Target: rod shape-determining protein RodA, from Pseudomonadota.

Target sequence: MSYVAEIFGLQTPTLKLLTLFIVFFGLYGCSQEKQPGLFFKNVKDGDVLSSPINLEFGVEGFELAPSGSIGERVGHHHLLVNCDSIMNGLVIPRDVNHIHFGNGETKGTIELEAGSYLLALQFADGTHRSFGEKMSESTEITVK

Starting minibinder: SEEEILNAFVEFLTNPEKREAFRKKKEEAAKEGDEQFVKTAQWMLYLAEDVKNEEQAKKIARVLYDAYLQ

Predicted starting complex, target first:
Amino acid sequence: MSYVAEIFGLQTPTLKLLTLFIVFFGLYGCSQEKQPGLFFKNVKDGDVLSSPINLEFGVEGFELAPSGSIGERVGHHHLLVNCDSIMNGLVIPRDVNHIHFGNGETKGTIELEAGSYLLALQFADGTHRSFGEKMSESTEITVK
Amino acid sequence: SEEEILNAFVEFLTNPEKREAFRKKKEEAAKEGDEQFVKTAQWMLYLAEDVKNEEQAKKIARVLYDAYLQ
């Protein structure tokens, strides 16, 4: 009875699976189109900075405009200091740790005392409501 | 009616006297511990800071009206 199983293809499926994996791995290196998002242009994780800190912001997939500009994918930057991203649809607080760039700025200067900080960009609509985690980006820095 | 509510929001967004009266109501609500009213009022006053003209006020009033319906 085992002889019938050997004759009819015990070996063939294994070779086809190996070939499929080789082709599959060769396709994984393809480029992707740019997705909507935020980023710091001039700061990365682990950077050591001194005050005043000059930050540059980038945005893709959404239109950058001053606060008060109403549109589906229209917004502006908020900078969060040691704060998590704001849930989609919630109003971003106004305090020392939630810095508003309401003129549609792509640059900002901040003063921080020596220490470790989590800096996050949060994009918000013209009514200051967050676009959520998909439109947020954070980086850890140290200030001397 | 919708028109009456929208006009009230436009008036709030464009009239400093109406805003000051509203700010005082927010302060009274804060003393009474009405956190929901205070939070909404803070948002409305924040939006008013951005208003530069009546056309913008009408757009922002629509946002407030849609939020009011929920």
């Amino acid at each position: 009875m085992s002889y019938v199983a050997e004759i009819f293809g015990l070996q063939t499926p294994t070779l086809k699976l190996l070939t499929l994996f080789i082709v599959f791995f060769g396709l994984y290196g393809c480029s992707q189109e740019k997705q909507p998002g935020l980023f710091f242009k001039n700061v990365k994780d682990g950077d050591v900075l001194s005050s005043p800190i000059n930050l540059e912001f980038g945005v893709e997939g959404f239109e950058l405009a001053p606060s008060g500009s109403i549109g589906e994918r229209v917004g502006h930057h908020h900078l969060l200091v040691n704060c998590d991203s704001i849930m989609n649809g919630l109003v971003i607080p106004r305090d020392v740790n939630h810095i508003h760039f309401g003129n549609g700025e792509t640059k900002g200067t901040i003063e921080l005392e020596a220490g470790s900080y989590l800096l996050a960009l949060q994009f918000a609509d013209g009514t200051h409501r967050s676009f959520g985690e998909k439109m947020s980006e954070s980086t850890e820095i140290t200030v001397k | 009616s919708e028109e009456e509510i929208l006009n009230a929001f436009v008036e709030f967004l464009t009239n400093p006297e109406k805003r000051e009266a509203f700010r005082k109501k927010k302060e009274e609500a804060a003393k009474e511990g009405d956190e929901q009213f205070v939070k909404t009022a803070q948002w409305m006053l924040y939006l008013a800071e951005d208003v530069k003209n009546e056309e913008q006020a009408k757009k922002i009033a629509r946002v407030l009206y849609d939020a009011y319906l929920q």

All structures were computer models, and the effects on binding were predicted from them rather than measured.

## Mutant 1: Phe22Met

Phe22Met, in the binder's second helix, was predicted to be neutral. Neither side chain made lasting contact with RodA, although the binding pose moved. The starting design remained the current lead.

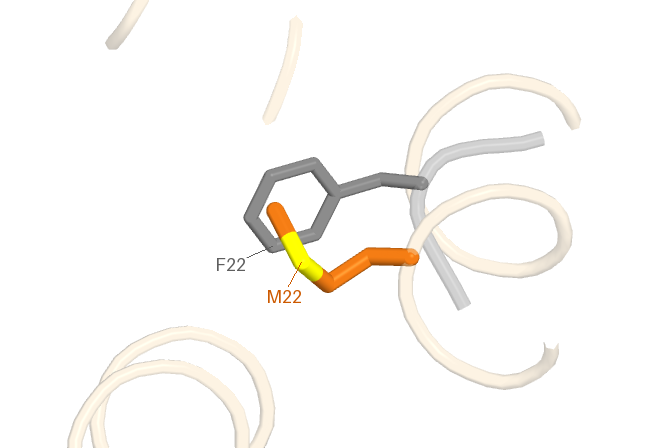
Phe22Met, with no target residue near enough to draw; close-ups show the old side chain in gray, the new in orange and target residues in blue. These views use one predicted model apiece and draw its polar contacts as dashes; the description keeps to bonds found in a majority of the models.

## Mutant 2: Phe9Tyr

Phe9Tyr, in helix 1, outperformed the starting design in silico. Phe9 had no consistent partner on the target, whereas Tyr9, in a shifted pose, lay against RodA's helical residues Val4 and Phe8. An aromatic ring suits that nonpolar surface, but both side chains have one, so the added hydroxyl may have acted through the pose. This mutant became the current lead.

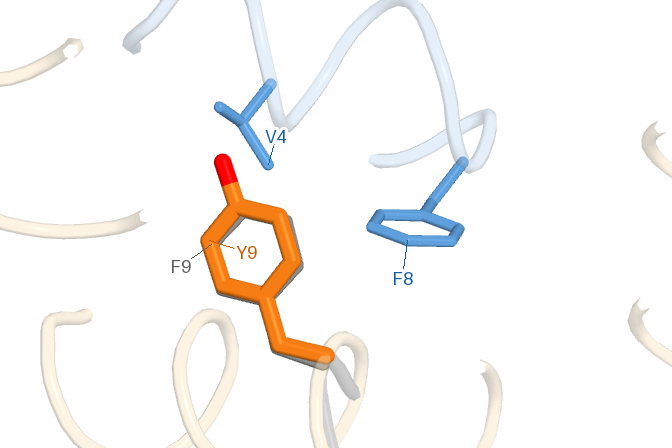
Phe9Tyr beside target Val4 and Phe8, with the old binder overlaid on the new pose.

## Mutant 3: Leu69Ala

Leu69Ala, near the end of helix 4, was predicted to be tolerated, without benefit. The pose changed, but neither residue engaged RodA consistently, so there was probably little contact to lose. Leu69 was kept.

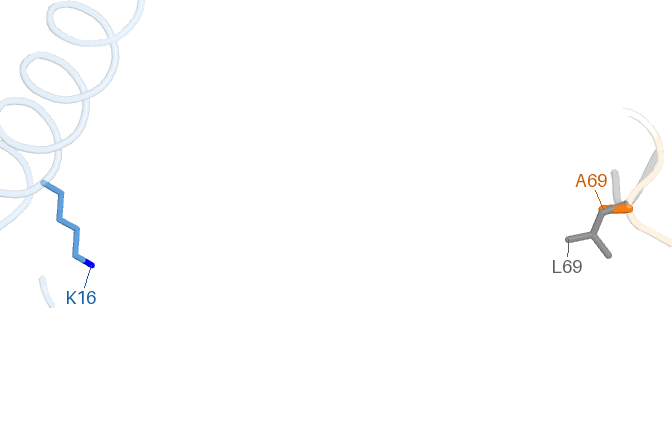
Leu69Ala with target Lys16.

## Mutant 4: Glu49Asp

The predicted effect of Glu49Asp, in helix 3, was negative. Both acids formed a salt bridge with target Arg94, so the contacts alone did not explain the loss. Glutamate's extra methylene may have let the charges meet with less strain. Glu49 stayed.

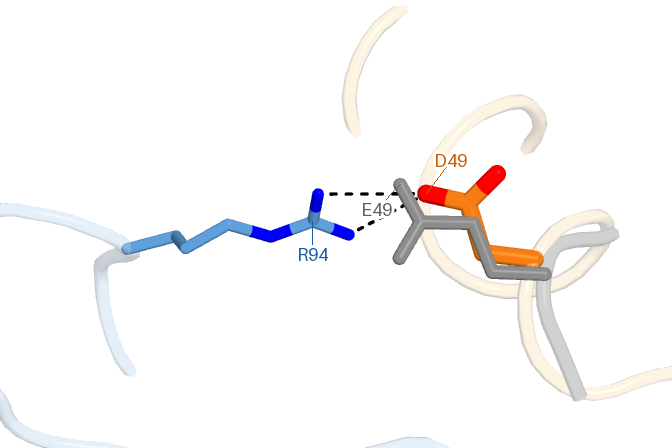
Glu49Asp with target Arg94.

## Mutant 5: Leu64Phe

With Leu64Phe in helix 4, the design was expected to be a much weaker binder. Leu64 had no stable contact with RodA, yet the mutant could not be placed reliably on the target. The bulkier ring may have disturbed packing among the binder's own helices. The mutation was dropped.

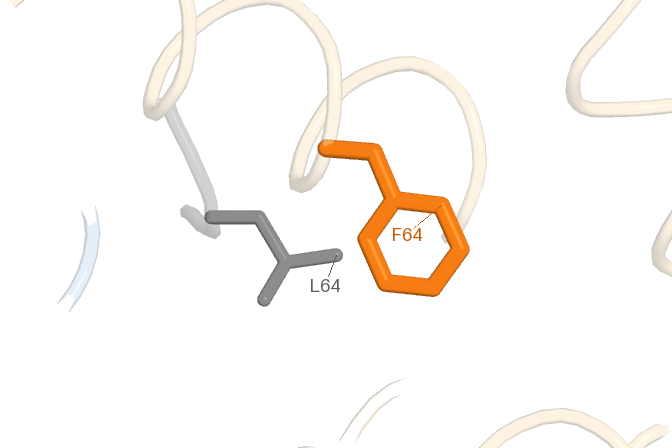
Leu64Phe, with no target residue within drawing distance.

## Mutant 6: Thr40Val

Thr40Val, in helix 3, performed about as well as the current lead in silico. Thr40 had rested against target Tyr3, and valine, similar in size but lacking the hydroxyl, did not maintain that contact. It apparently contributed little in this design. Thr40 was retained.

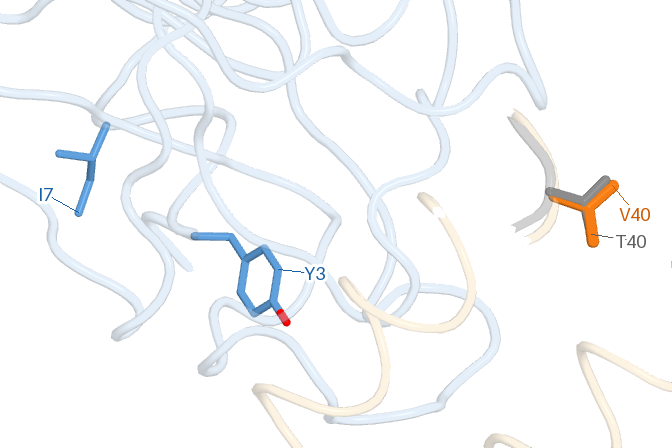
Thr40Val with target Tyr3 and Ile7.

## Mutant 7: Trp43Arg

Trp43Arg, in helix 3, was predicted to be severely damaging. The tryptophan had covered target loop residues Val91, Thr127 and Arg129 and hydrogen-bonded to the Thr127 backbone. With arginine, no dependable binding mode emerged. Likely causes were the loss of the broad indole surface and a new positive charge beside target Arg129. Trp43 stayed.

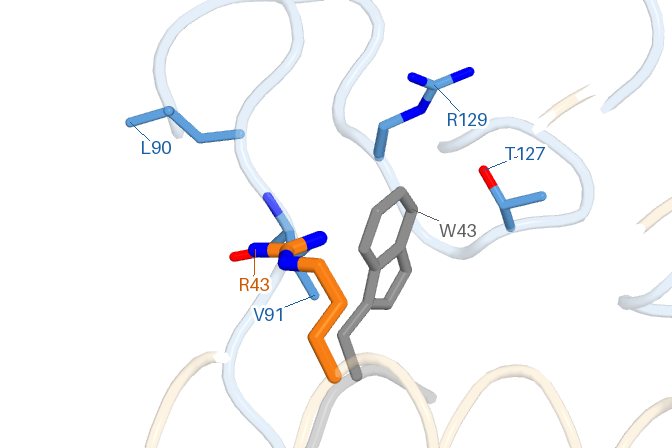
Trp43Arg overlaid on the earlier pose, with target Leu90, Val91, Thr127 and Arg129.

## Mutant 8: Phe22Met, Tyr46Trp, Leu47Val

Together, Phe22Met, Tyr46Trp and Leu47Val had a positive predicted effect. In helix 3, Tyr46 had contacted target Arg94 and His128, with a hydrogen bond to the latter. In a shifted pose, Trp46 preserved these interactions and also reached target His78, Val91 and His100. Val47 touched target Thr127 as leucine had, while Met22 gave up the contact Phe22 made with target Ile7 in the current lead.

The larger indole, still able to donate a hydrogen bond, was a plausible source of the gain, but no mutant isolated it. All three mutations were carried forward.

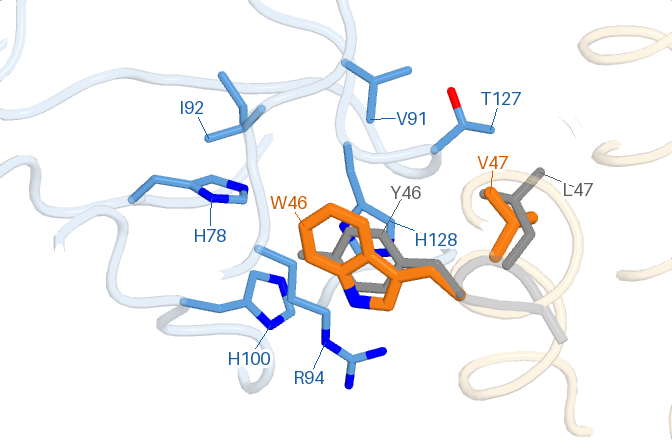
Tyr46Trp and Leu47Val with target His78, Val91, Arg94, His100, Thr127 and His128.

## Mutant 9: Gln36Gly

Gln36Gly, in helix 3, left predicted binding essentially unchanged. Neither residue held a contact with RodA, though the pose moved. Glycine often destabilizes helices, but no net cost was apparent here. The current lead kept Gln36.

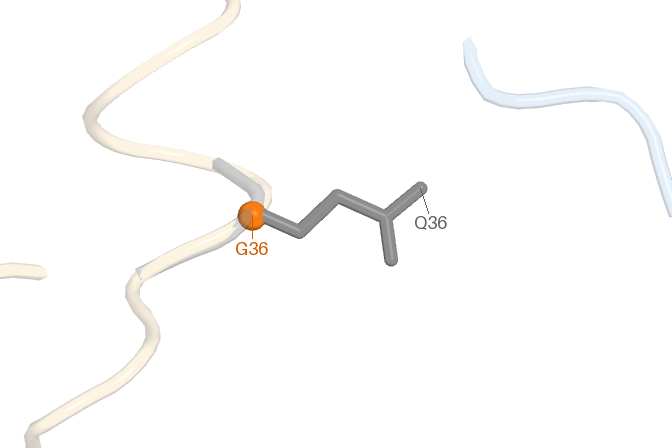
Gln36Gly, with the old binder overlaid on the new pose and no target residue close enough to show.

## Mutant 10: Trp46Leu, Val47Ile, Asp50Glu

The helix 3 combination of Trp46Leu, Val47Ile and Asp50Glu underperformed badly in silico. Its placement on RodA was uncertain. In the current lead, Trp46 had spanned a broad patch, Val47 had touched target Thr127, and Asp50 had sat against target Ser67 and Gly68 while hydrogen-bonding to Ser67 and His128. Losing the indole or lengthening the acid could have spoiled this fit, but the individual effects were not separable. None was adopted.

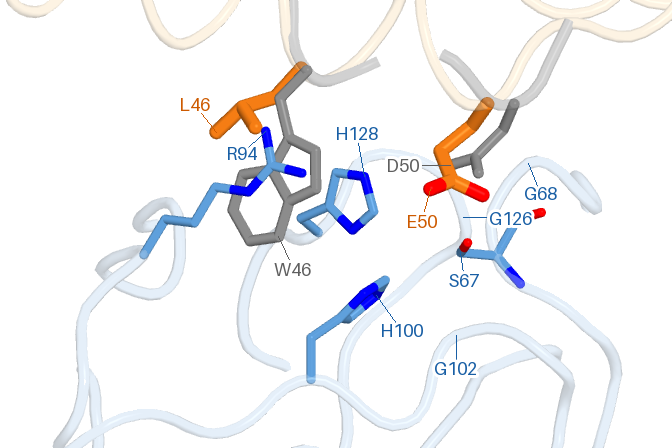
Trp46Leu and Asp50Glu overlaid on the earlier pose, with target residues including Ser67, Gly68, Arg94, His100 and His128.

## Mutant 11: Val47Ala, Glu49Lys, Gln56Arg

Val47Ala, Glu49Lys and Gln56Arg were expected to yield a far weaker binder. No reliable complex was obtained. The original residues had supplied packing against target Thr127, the salt bridge to target Arg94 and, from helix 4, a hydrogen bond to the target Gly68 backbone. Repulsion between the new lysine and target Arg94 was a reasonable suspect, though any of the three could have contributed. The set was discarded.

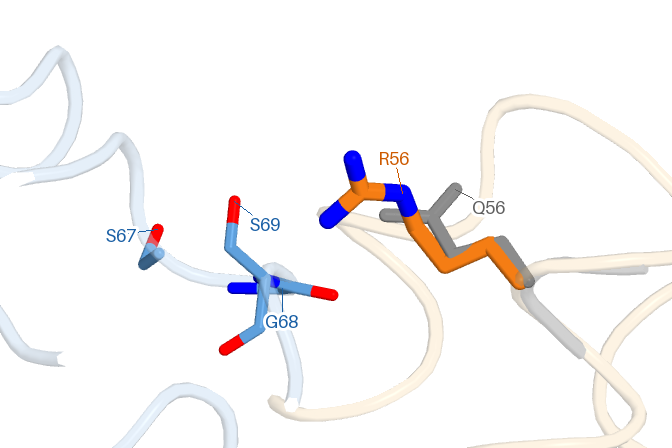
Gln56Arg overlaid on the earlier pose, with target Ser67, Gly68 and Ser69.

## Mutant 12: Glu49Arg

On its own, Glu49Arg had a strongly negative predicted effect. It replaced the acidic partner of target Arg94 with a like charge, and the binder's position became unclear. This supported the inference that charge reversal could also have hurt mutant 11. The current lead was unchanged.

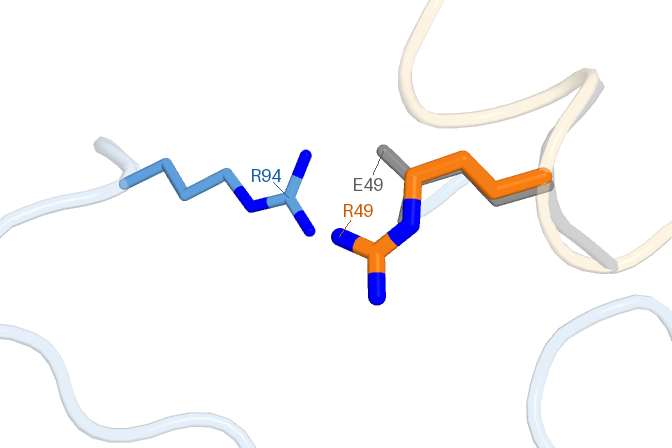
Glu49Arg overlaid on the earlier pose, with target Arg94.

## Mutant 13: Val63Ala

Val63Ala, in helix 4, was predicted to be tolerated, with no net gain. Valine had touched target Ile70 and Thr127. In an altered pose, alanine kept the former contact and formed a backbone hydrogen bond to target Arg129. Elsewhere, binder Trp43 lost its packing against target Thr127, and binder Trp46 against target Val91. These changes may have cancelled out. Val63 was kept.

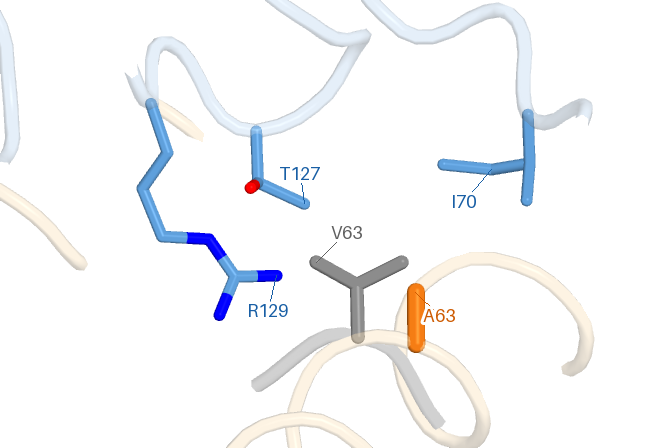
Val63Ala with target Ile70, Thr127 and Arg129, the old binder overlaid on the new pose.

## Mutant 14: Val47Lys, Glu49Phe, Asp50Glu

Combining Val47Lys, Glu49Phe and Asp50Glu was predicted to be highly damaging. The mutations put a charge where valine had met target Thr127, removed the acid paired with target Arg94, and lengthened the one bonded to target Ser67 and His128. Any of these might explain why modelling found no convincing pose. All were rejected.

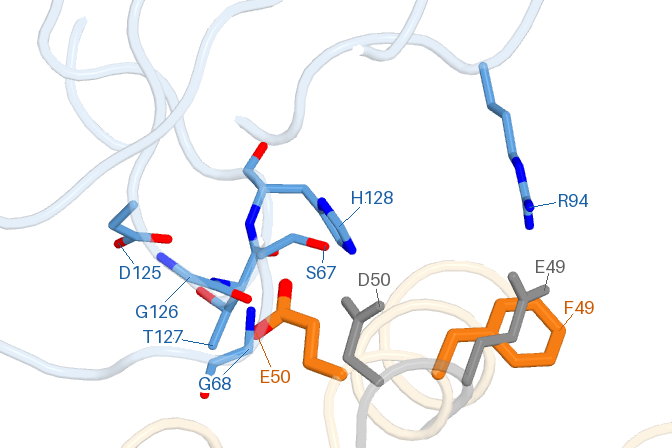
Asp50Glu and Glu49Phe overlaid on the earlier pose, with target residues including Ser67, Gly68, Arg94, Thr127 and His128.

## Mutant 15: Trp46Asp

Trp46Asp underperformed the current lead by a wide margin in silico. The mutant had no trustworthy placement on RodA. Although an acid might pair with target Arg94, aspartate was probably too small and polar to replace a ring that also reached target His78, Val91, His100 and His128. Trp46 remained.

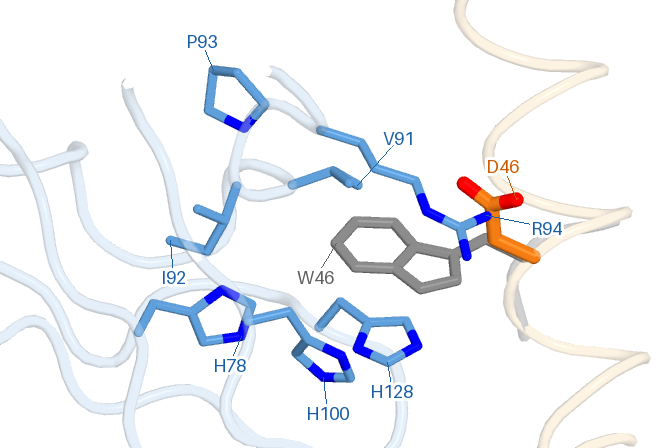
Trp46Asp overlaid on the earlier pose, with target residues including His78, Val91, Arg94, His100 and His128.

## Mutant 16: Tyr68Ala

Tyr68Ala, in helix 4, was predicted to be advantageous. Tyrosine had made no persistent contact, whereas alanine sat against target Val4 in a shifted pose. Removing the bulky ring may have let the target's N-terminal helix approach more closely. This mutant became the current lead.

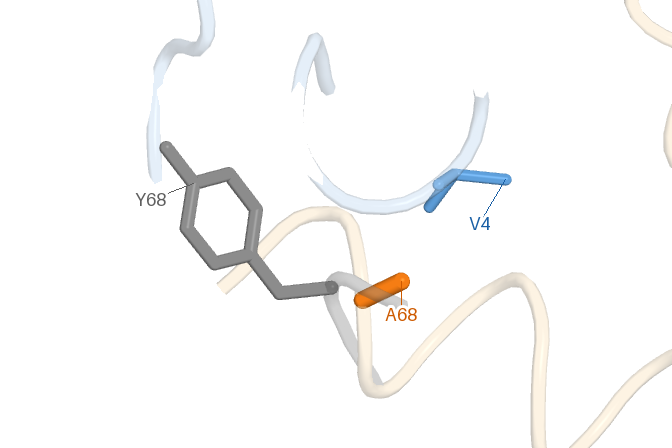
Tyr68Ala with target Val4, the old binder overlaid on the new pose.

## Mutant 17: Gln36Gly

Repeated in the Ala68 background, Gln36Gly again had a neutral predicted effect. By now Gln36 lay against target Tyr3 and made a backbone hydrogen bond to it. Glycine lost both interactions as the pose moved, suggesting that they were dispensable. The mutation was not kept.

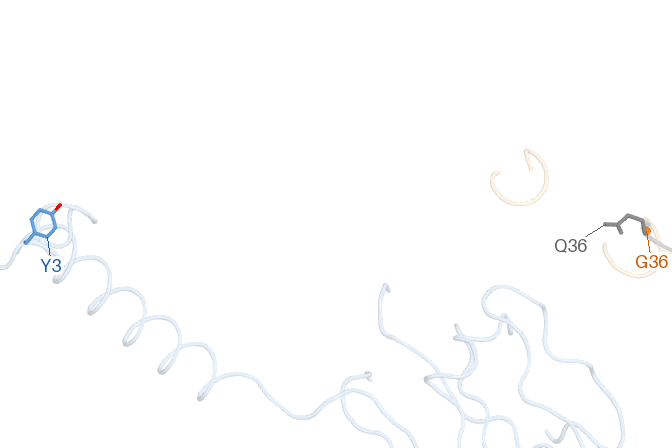
Gln36Gly with target Tyr3.

## Final design

Mutant 16 was the best design overall and was expected to be a much stronger binder than the start. It carried Phe9Tyr, Phe22Met, Tyr46Trp, Leu47Val and Tyr68Ala, and its interface was modelled with confidence.

Final sequence: SEEEILNAYVEFLTNPEKREAMRKKKEEAAKEGDEQFVKTAQWMLWVAEDVKNEEQAKKIARVLYDAALQ

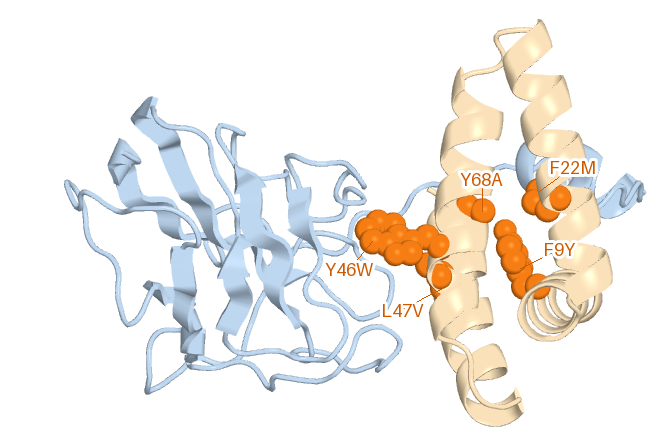
The final complex, with RodA in pale blue, the binder in pale orange and side chains that differ from the start as orange spheres.

## What the predictions favored

Binder helix 3 carried the core of the modelled interface. The predictions favored large aromatics at positions 43 and 46: one tryptophan over target Val91, Thr127 and Arg129, and another across target Arg94 and the nearby histidines. At position 49, glutamate was the preferred partner for target Arg94. Nonpolar Val47 against target Thr127 and the short acid Asp50 at target Ser67 and His128 completed this face, though neither position was varied alone. Alongside it, binder helix 4 covered target Ile70.

A second, largely nonpolar patch held RodA's N-terminal helix. Binder Tyr9 met target Val4 and Phe8, binder Ala68 met target Val4, and binder Met22, Phe37 and Met44 met target Ile7. Here the predictions favored tyrosine at position 9 and a small side chain at 68.

They argued against a positive charge at binder positions 43 and 49, a small acid at 46, and phenylalanine at 64, even though the leucine there made no steady contact with RodA.